The target is ribosome-binding factor A from Planctomycetota.

Target sequence: MNPYRREKMASTIRTVLAGAIGQLNDPRIEPLTSVTRVEVSADLLAARVYVVVHGARGVVTRTLAGLRSASGHLQRMLASELQVRQCPRVSFELDEAFIEAQETLRLIASNKTQGEERAPGEAGGEVIAGAEADDPSAEGSSG

Starting minibinder sequence: SPNFPPEYRRFGEELEEVMLDAAKDGLEKGIEIFELMMERFGDYPLLRDVITQAFIDMLKKYLAQ

Predicted starting complex, target first:
Amino acid sequence: MNPYRREKMASTIRTVLAGAIGQLNDPRIEPLTSVTRVEVSADLLAARVYVVVHGARGVVTRTLAGLRSASGHLQRMLASELQVRQCPRVSFELDEAFIEAQETLRLIASNKTQGEERAPGEAGGEVIAGAEADDPSAEGSSG
Amino acid sequence: SPNFPPEYRRFGEELEEVMLDAAKDGLEKGIEIFELMMERFGDYPLLRDVITQAFIDMLKKYLAQ
Repeated sequence: MNPYRREKMASTIRTVLAGAIGQLNDPRIEPLTSVTRVEVSADLLAARVYVVVHGARGVVTRTLAGLRSASGHLQRMLASELQVRQCPRVSFELDEAFIEAQETLRLIASNKTQGEERAPGEAGGEVIAGAEADDPSAEGSSG
Repeated sequence: SPNFPPEYRRFGEELEEVMLDAAKDGLEKGIEIFELMMERFGDYPLLRDVITQAFIDMLKKYLAQ
């Protein structure tokens, strides 16, 4: 079997698409969007591209729409780089578990950085998460 | 050793630092963070592996101090 071929192809696709996405200049795509991992099917004809998008739900939705709208262009760029007869068909998905893991780690680190006061003898319970995770209210400027 | 995707590797490095910093107040504090992350994300094979490696790396540094 060819486990190296799937992993090698996945790695190449990740690298190529990470660069190509950064060059799209599509205003729907959040600029810090990154490709975290790629899963290639056993027959090498399909690739799931997992991404992390920074921002509120509306930014995430718009970014995925931009990536999916650009999928034909990205597919052609990938085919050119791979120089294969059948380039895997690319689909974009959020890396939801990784995003949640990043958020959890940020909350843990934030609690330690805030250094919740440890008054000896204080009966106060530890507040693990007191911050509301709302998007910032309106942008500060209107252009 | 496992070759993590770059974003997962950066996450692992950050987790290691957070656990090691917590361990300065007692190793149990670093272990609590590891257990919380494994409880929440241990069913995802790639995350499980990254979290486990971060814990191993934290322990190595803790014992070297």

All structures and binding effects described here were inferred by computation, and none was observed experimentally.

## Variant 1

The P5N+Y8V+M37H+L46Y variant was predicted to bind far less tightly than the starting design, the initial baseline. Binder Y8, on helix 1, had hydrogen-bonded to target R37 and D95 and leaned on F98, while binder M37 had covered target A101 and T104. Valine cannot make those side-chain hydrogen bonds, and histidine is more polar than methionine. Either could have mattered, but the variant could not be reliably placed on the target.

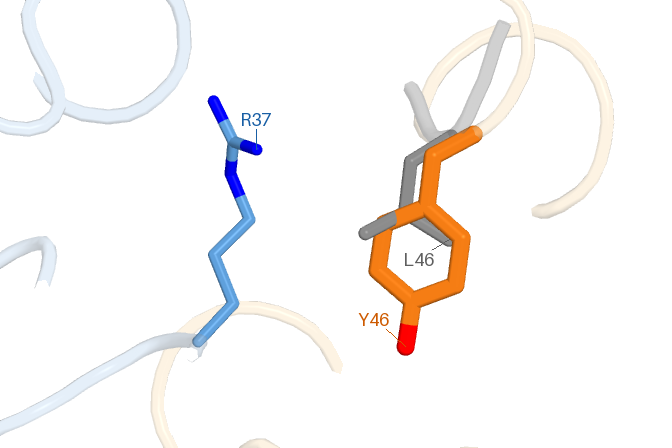
L46Y beside target R37, overlaid on the earlier pose, with the old side chain in gray, the new one in orange and the target residue in blue. Only one of the repeated predictions is pictured each time, with dashes for its possible hydrogen bonds; a bond that most other predictions lack is treated as absent in the text.

## Variant 2

With E7L+F11I+E14Y+M37L, predicted binding was much poorer. Binder F11 had nestled among target F98, A101, Q102 and L105, a largely hydrophobic patch that isoleucine might fill less well. With four mutations and no trustworthy model of the complex, that remained a guess.

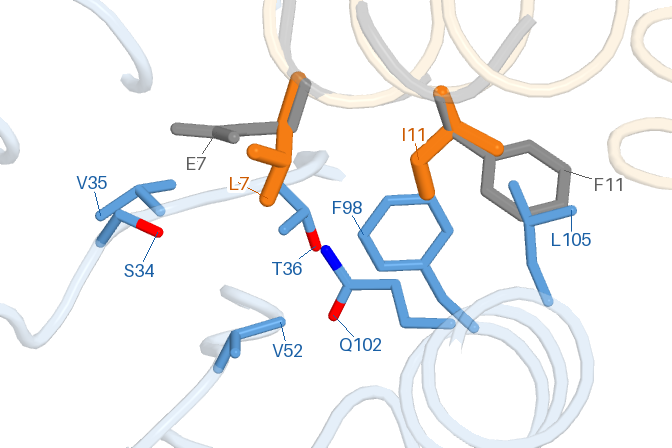
E7L and F11I on the earlier pose, with target residues including T36, F98, Q102 and L105.

## Variant 3

L15D was expected to weaken binding severely. Binder L15, on helix 1, had rested against target L105, and no convincing binding mode emerged for the aspartate. Burying a charge beside a leucine was probably too costly.

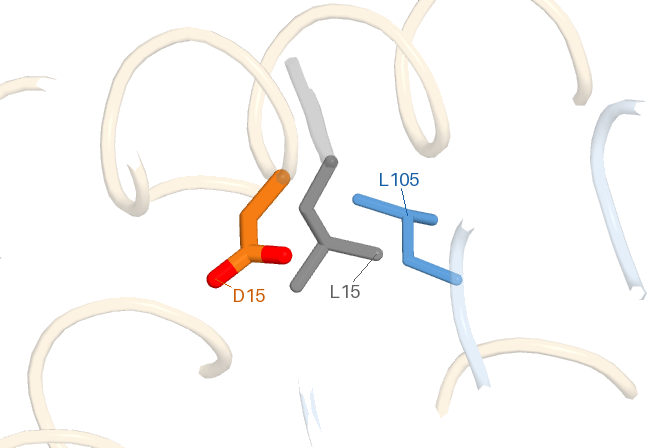
L15D on the earlier pose, next to target L105.

## Variant 4

E7M yielded a much tighter predicted binder and became the baseline. The glutamate, early in helix 1, had lain against target T36 and F98. Methionine kept F98 and reached target V52, V53 and H54, while binder P5 settled against target S34. A flexible, uncharged chain plausibly suited this rather nonpolar corner better than a carboxylate.

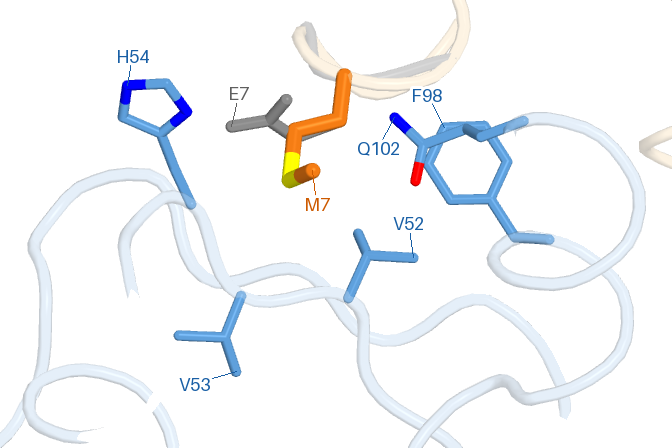
E7M with target V52, V53, H54, F98 and Q102.

## Variant 5

The modelled complex with P5D+A22I+L36M+Y44N was far looser than the baseline. In the binder's loops, D5 only grazed target S34 and N44 only grazed target A97, where proline and tyrosine had packed properly. Binder M36 retained target I108, and binder I22 moved against target K112. The short polar replacements may have cost more than isoleucine added.

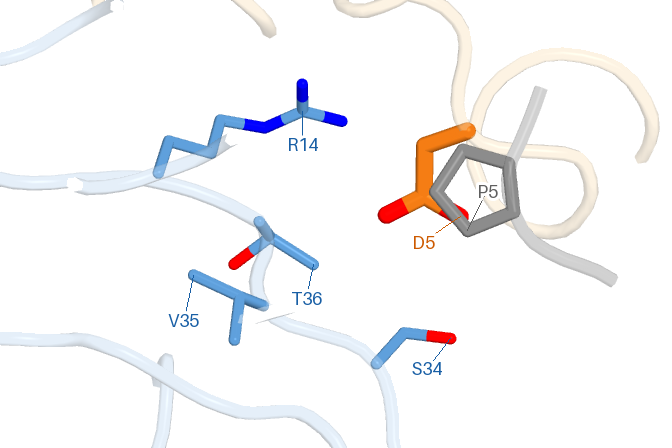
P5D near target R14, S34, V35 and T36.

## Variant 6

With L36V+R40H+F41Y+L46H, binding was predicted to be comparable, and the baseline stayed. In a shifted pose, binder Y41 hydrogen-bonded to target T104 and the backbone of E100, and binder H46 to target R37. However, the salt bridge from binder R40 to target E100 disappeared, and the valine scarcely reached target I108. Gains and losses may have cancelled.

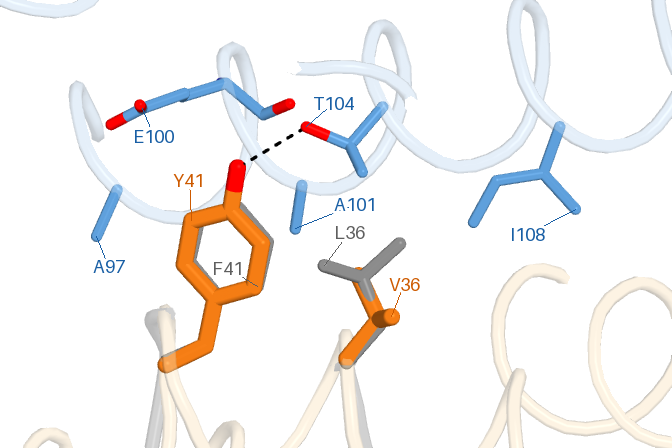
F41Y and L36V with target A97, E100, A101, T104 and I108.

## Variant 7

G30A was expected to leave binding essentially as it was, and was not kept. Neither residue at this helix 2 position made lasting contact with the target. A salt bridge appeared between binder D25 and target K112, without evident benefit.

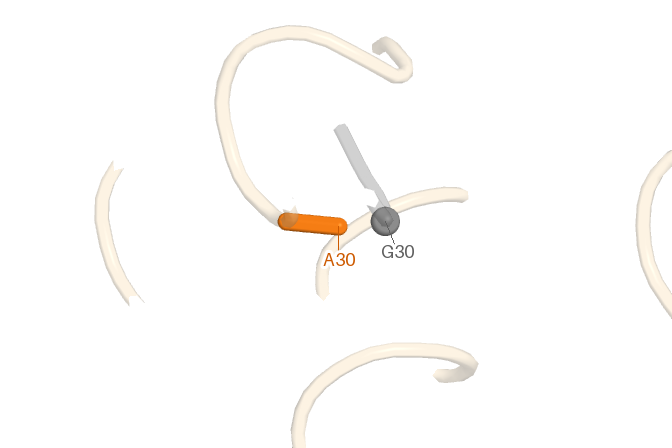
G30A, with no target residue near enough to show.

## Variant 8

M7R+E14R+L36F+Y44K gave a binder computed to be about equivalent to the baseline, which remained in place. As the pose moved, binder R7 gave up target V52, V53 and H54 but hydrogen-bonded to S34 and lay along T36 and F98. Binder F36 spanned target T104 and I108, and binder Y8 engaged target R37. These contacts perhaps made up for the lost methionine.

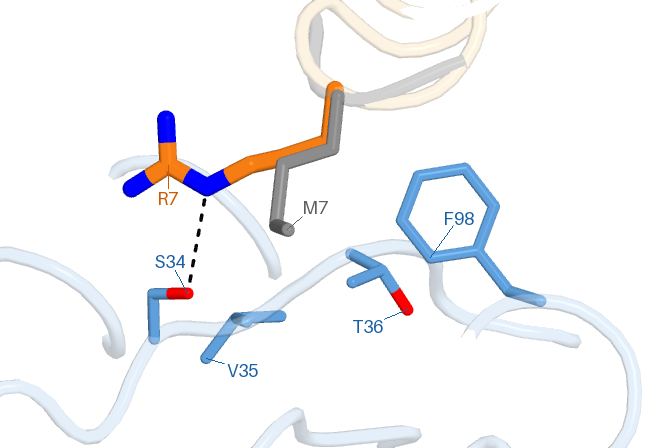
M7R with target S34, V35, T36 and F98.

## Variant 9

The L46I variant was predicted to hold the target less tightly than the baseline. This helix 3 side chain switched from target T36 to R37, while binder M7 left target H54 and picked up S34 and T36. Isoleucine branches closer to the backbone, which could explain the rearrangement, though the contacts did not explain the penalty.

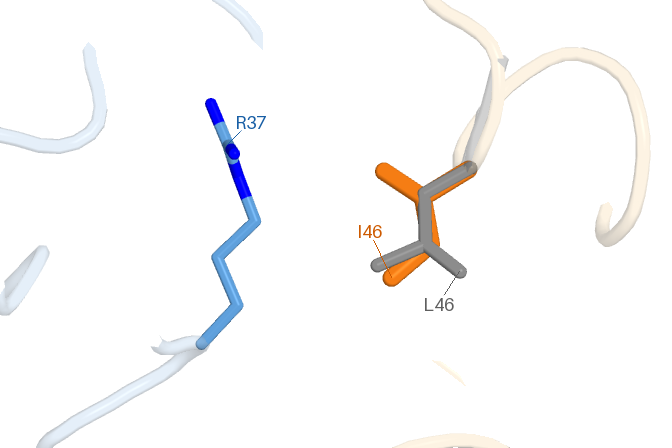
L46I beside target R37.

## Variant 10

With L36I+Y44K+L46I+K60E, predicted binding was better, and all four joined E7M in the baseline. Binder K44 kept the tyrosine's contact with target A97, and binder I46 again met target R37. Binder I36 only brushed target I108, and E60 had no stable partner across the interface. The pose shifted, bringing binder P5, P6 and M7 against target R37, R14 and T36, respectively, and taking M7 off target V52 and H54. Since L46I alone had been unfavorable, the gain presumably depended on its companions.

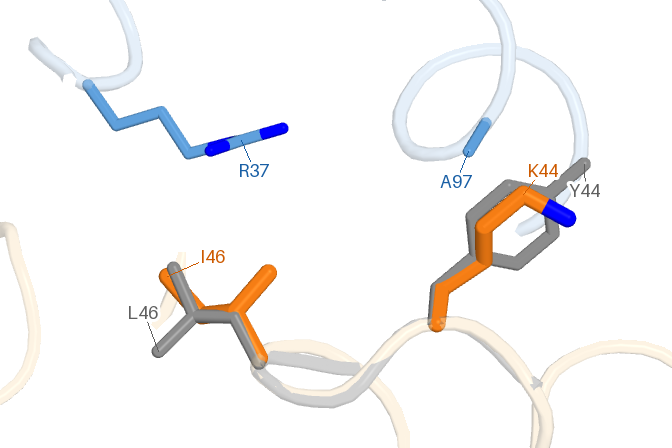
Y44K and L46I with target R37 and A97.

## Variant 11

Y8E+A22S+R40Q+F41L was expected to weaken binding sharply. Binder Y8 had packed against target T36, R37 and F98 and hydrogen-bonded to R37 and D95. In the altered pose, glutamate offered only a hydrogen bond to target S34. The bond from binder R40 to target T104 also went. Losing the tyrosine was a plausible cause, although this variant did not isolate it.

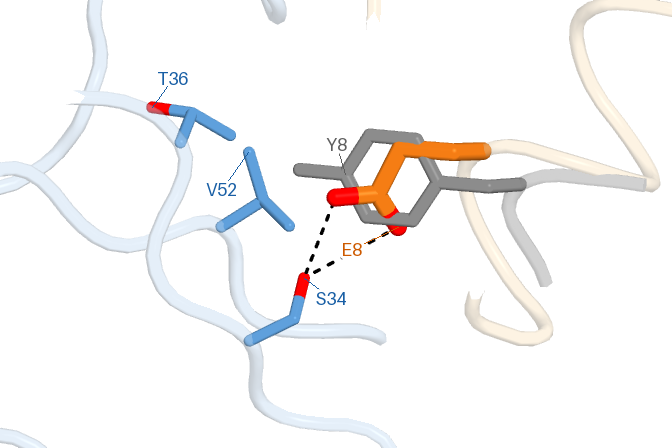
Y8E with target S34, T36 and V52.

## Variant 12

Y8L, applied alone, yielded a far looser binder in the prediction. Leucine still touched target T36 and F98, but lost the packing against R37 and the hydrogen bonds to R37 and D95, and the pose moved. Hydrophobic bulk was apparently insufficient where tyrosine had supplied both a ring and a hydroxyl.

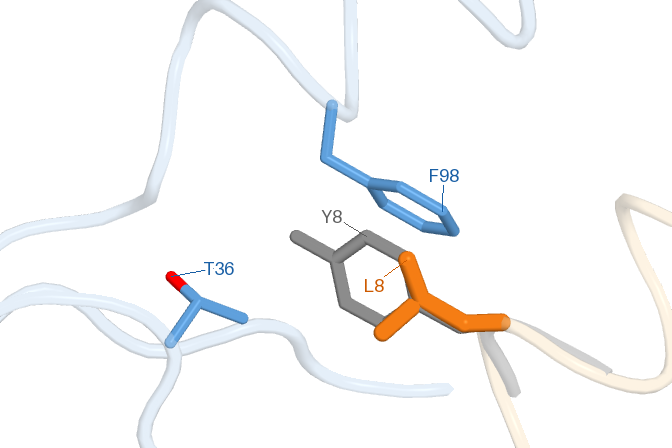
Y8L against target T36 and F98.

## Variant 13

The complex with P6R+E14D+I36A+K44R was computed to be much weaker than the baseline. Binder P6 had sat against target R14, which the new arginine hardly touched, possibly through charge repulsion. Binder A36 fell short of target I108, while binder R44 stayed on target A97. The salt bridge between binder D21 and target K112 was also lost, so the damage may have been distributed.

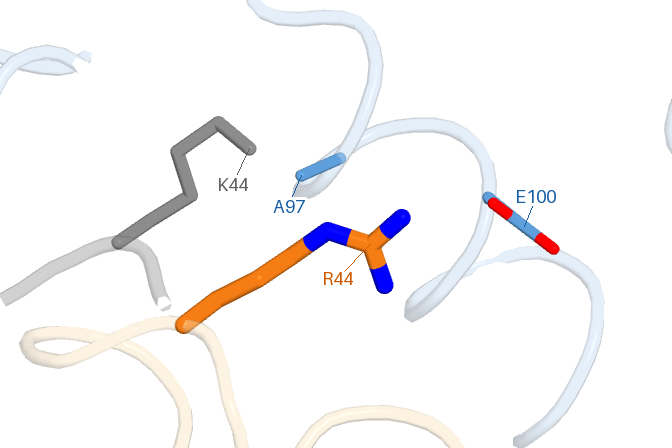
K44R near target A97 and E100.

## Variant 14

With P6D+R10A+M37F+Q53R, binding was expected to be far poorer. Binder D6 lost target R14 despite their opposite charges, suggesting that proline's shape had mattered. On helix 2, binder F37 kept target T104 but traded A101 for L105 and I108 in a shifted pose. Binder positions 10 and 53 made no persistent target contact before or after, and no single mutation could be blamed.

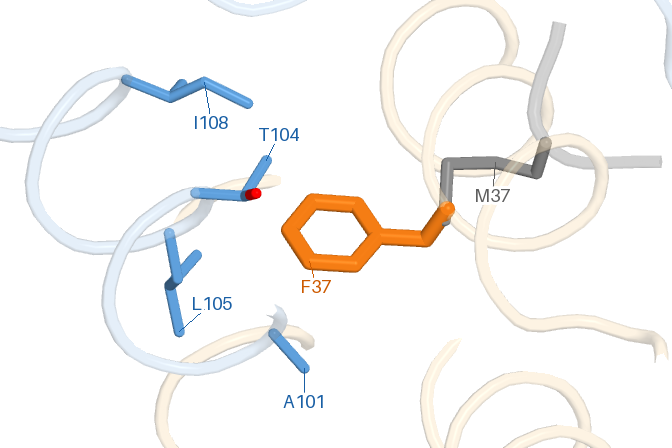
M37F among target A101, T104, L105 and I108.

## Variant 15

V18L was predicted to leave binding about the same, and was not carried forward. On helix 1, leucine retained target L105 and extended to I108 and A109. The contacts did not reveal why the extra packing brought no gain.

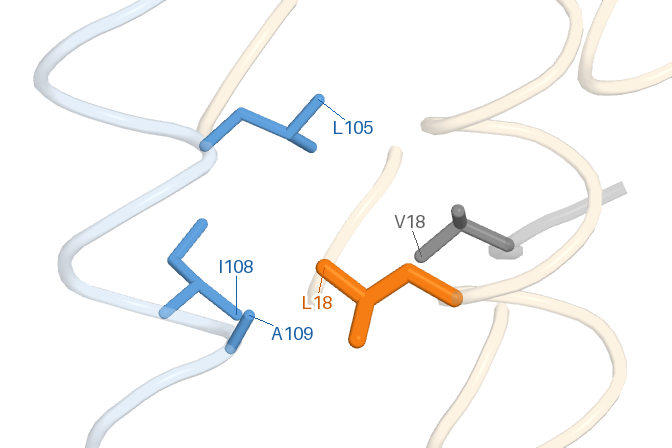
V18L with target L105, I108 and A109.

## Variant 16

M7P+D43N+I46L+A64S produced a looser modelled binder than the baseline. Binder P7 kept target S34 and F98 and exchanged T36 for V52. Target R37, however, lost its packing with binder positions 5 and 46 and its hydrogen bond to binder Y8. That loosening may explain the result, since binder positions 43 and 64 stayed out of steady contact.

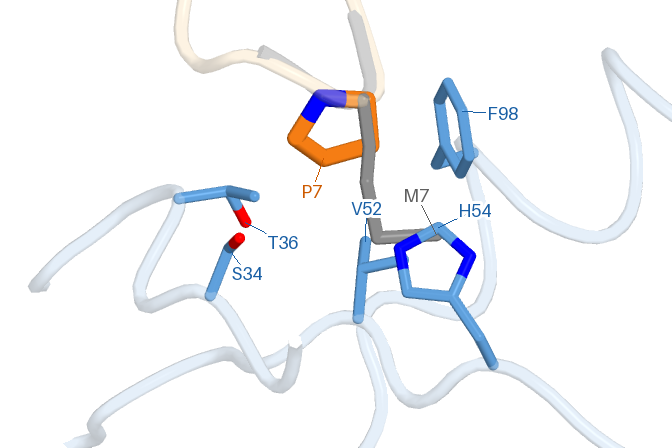
M7P with target S34, T36, V52, H54 and F98.

## What the predictions favor

The best design was variant 10, carrying E7M+L36I+Y44K+L46I+K60E, and it was predicted to bind far better than the start.

Final sequence: SPNFPPMYRRFGEELEEVMLDAAKDGLEKGIEIFEIMMERFGDKPILRDVITQAFIDMLEKYLAQ

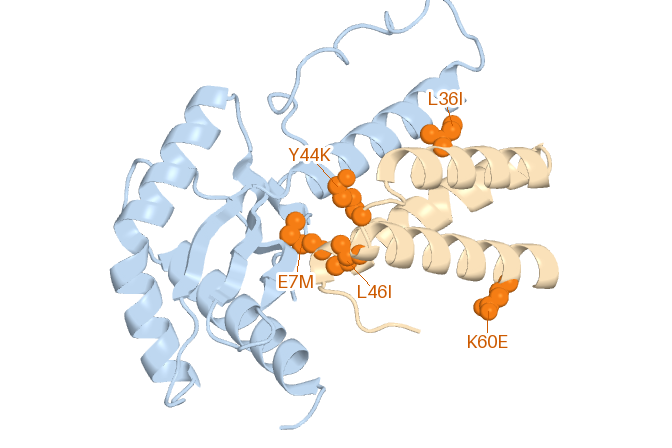
The final complex, with the target in pale blue, the binder in pale orange and the side chains that differ from the start as orange spheres.

The predictions favored a hydrophobic binder face along the target helix from A97 to I108, built from binder F11, L15, V18, I33, M37, F41 and L47. Around it, binder D21 paired with target K112, binder R40 hydrogen-bonded to target T104, and binder K44 rested on target A97.

Against the target strand from S34 to R37, they favored tyrosine at binder position 8, for packing and hydrogen bonds to target R37 and D95. They also preferred methionine to glutamate at binder position 7, beside target F98, although arginine was tolerated in one combination. Isoleucine at binder position 46 was favored only alongside other mutations.

The clearest things to avoid in the binder were aspartate at position 15 and replacement of Y8. Replacing P5, P6, F11 or M37 also accompanied large predicted losses, though always among other mutations. Extra hydrogen bonds or packing did not by themselves ensure tighter predicted binding.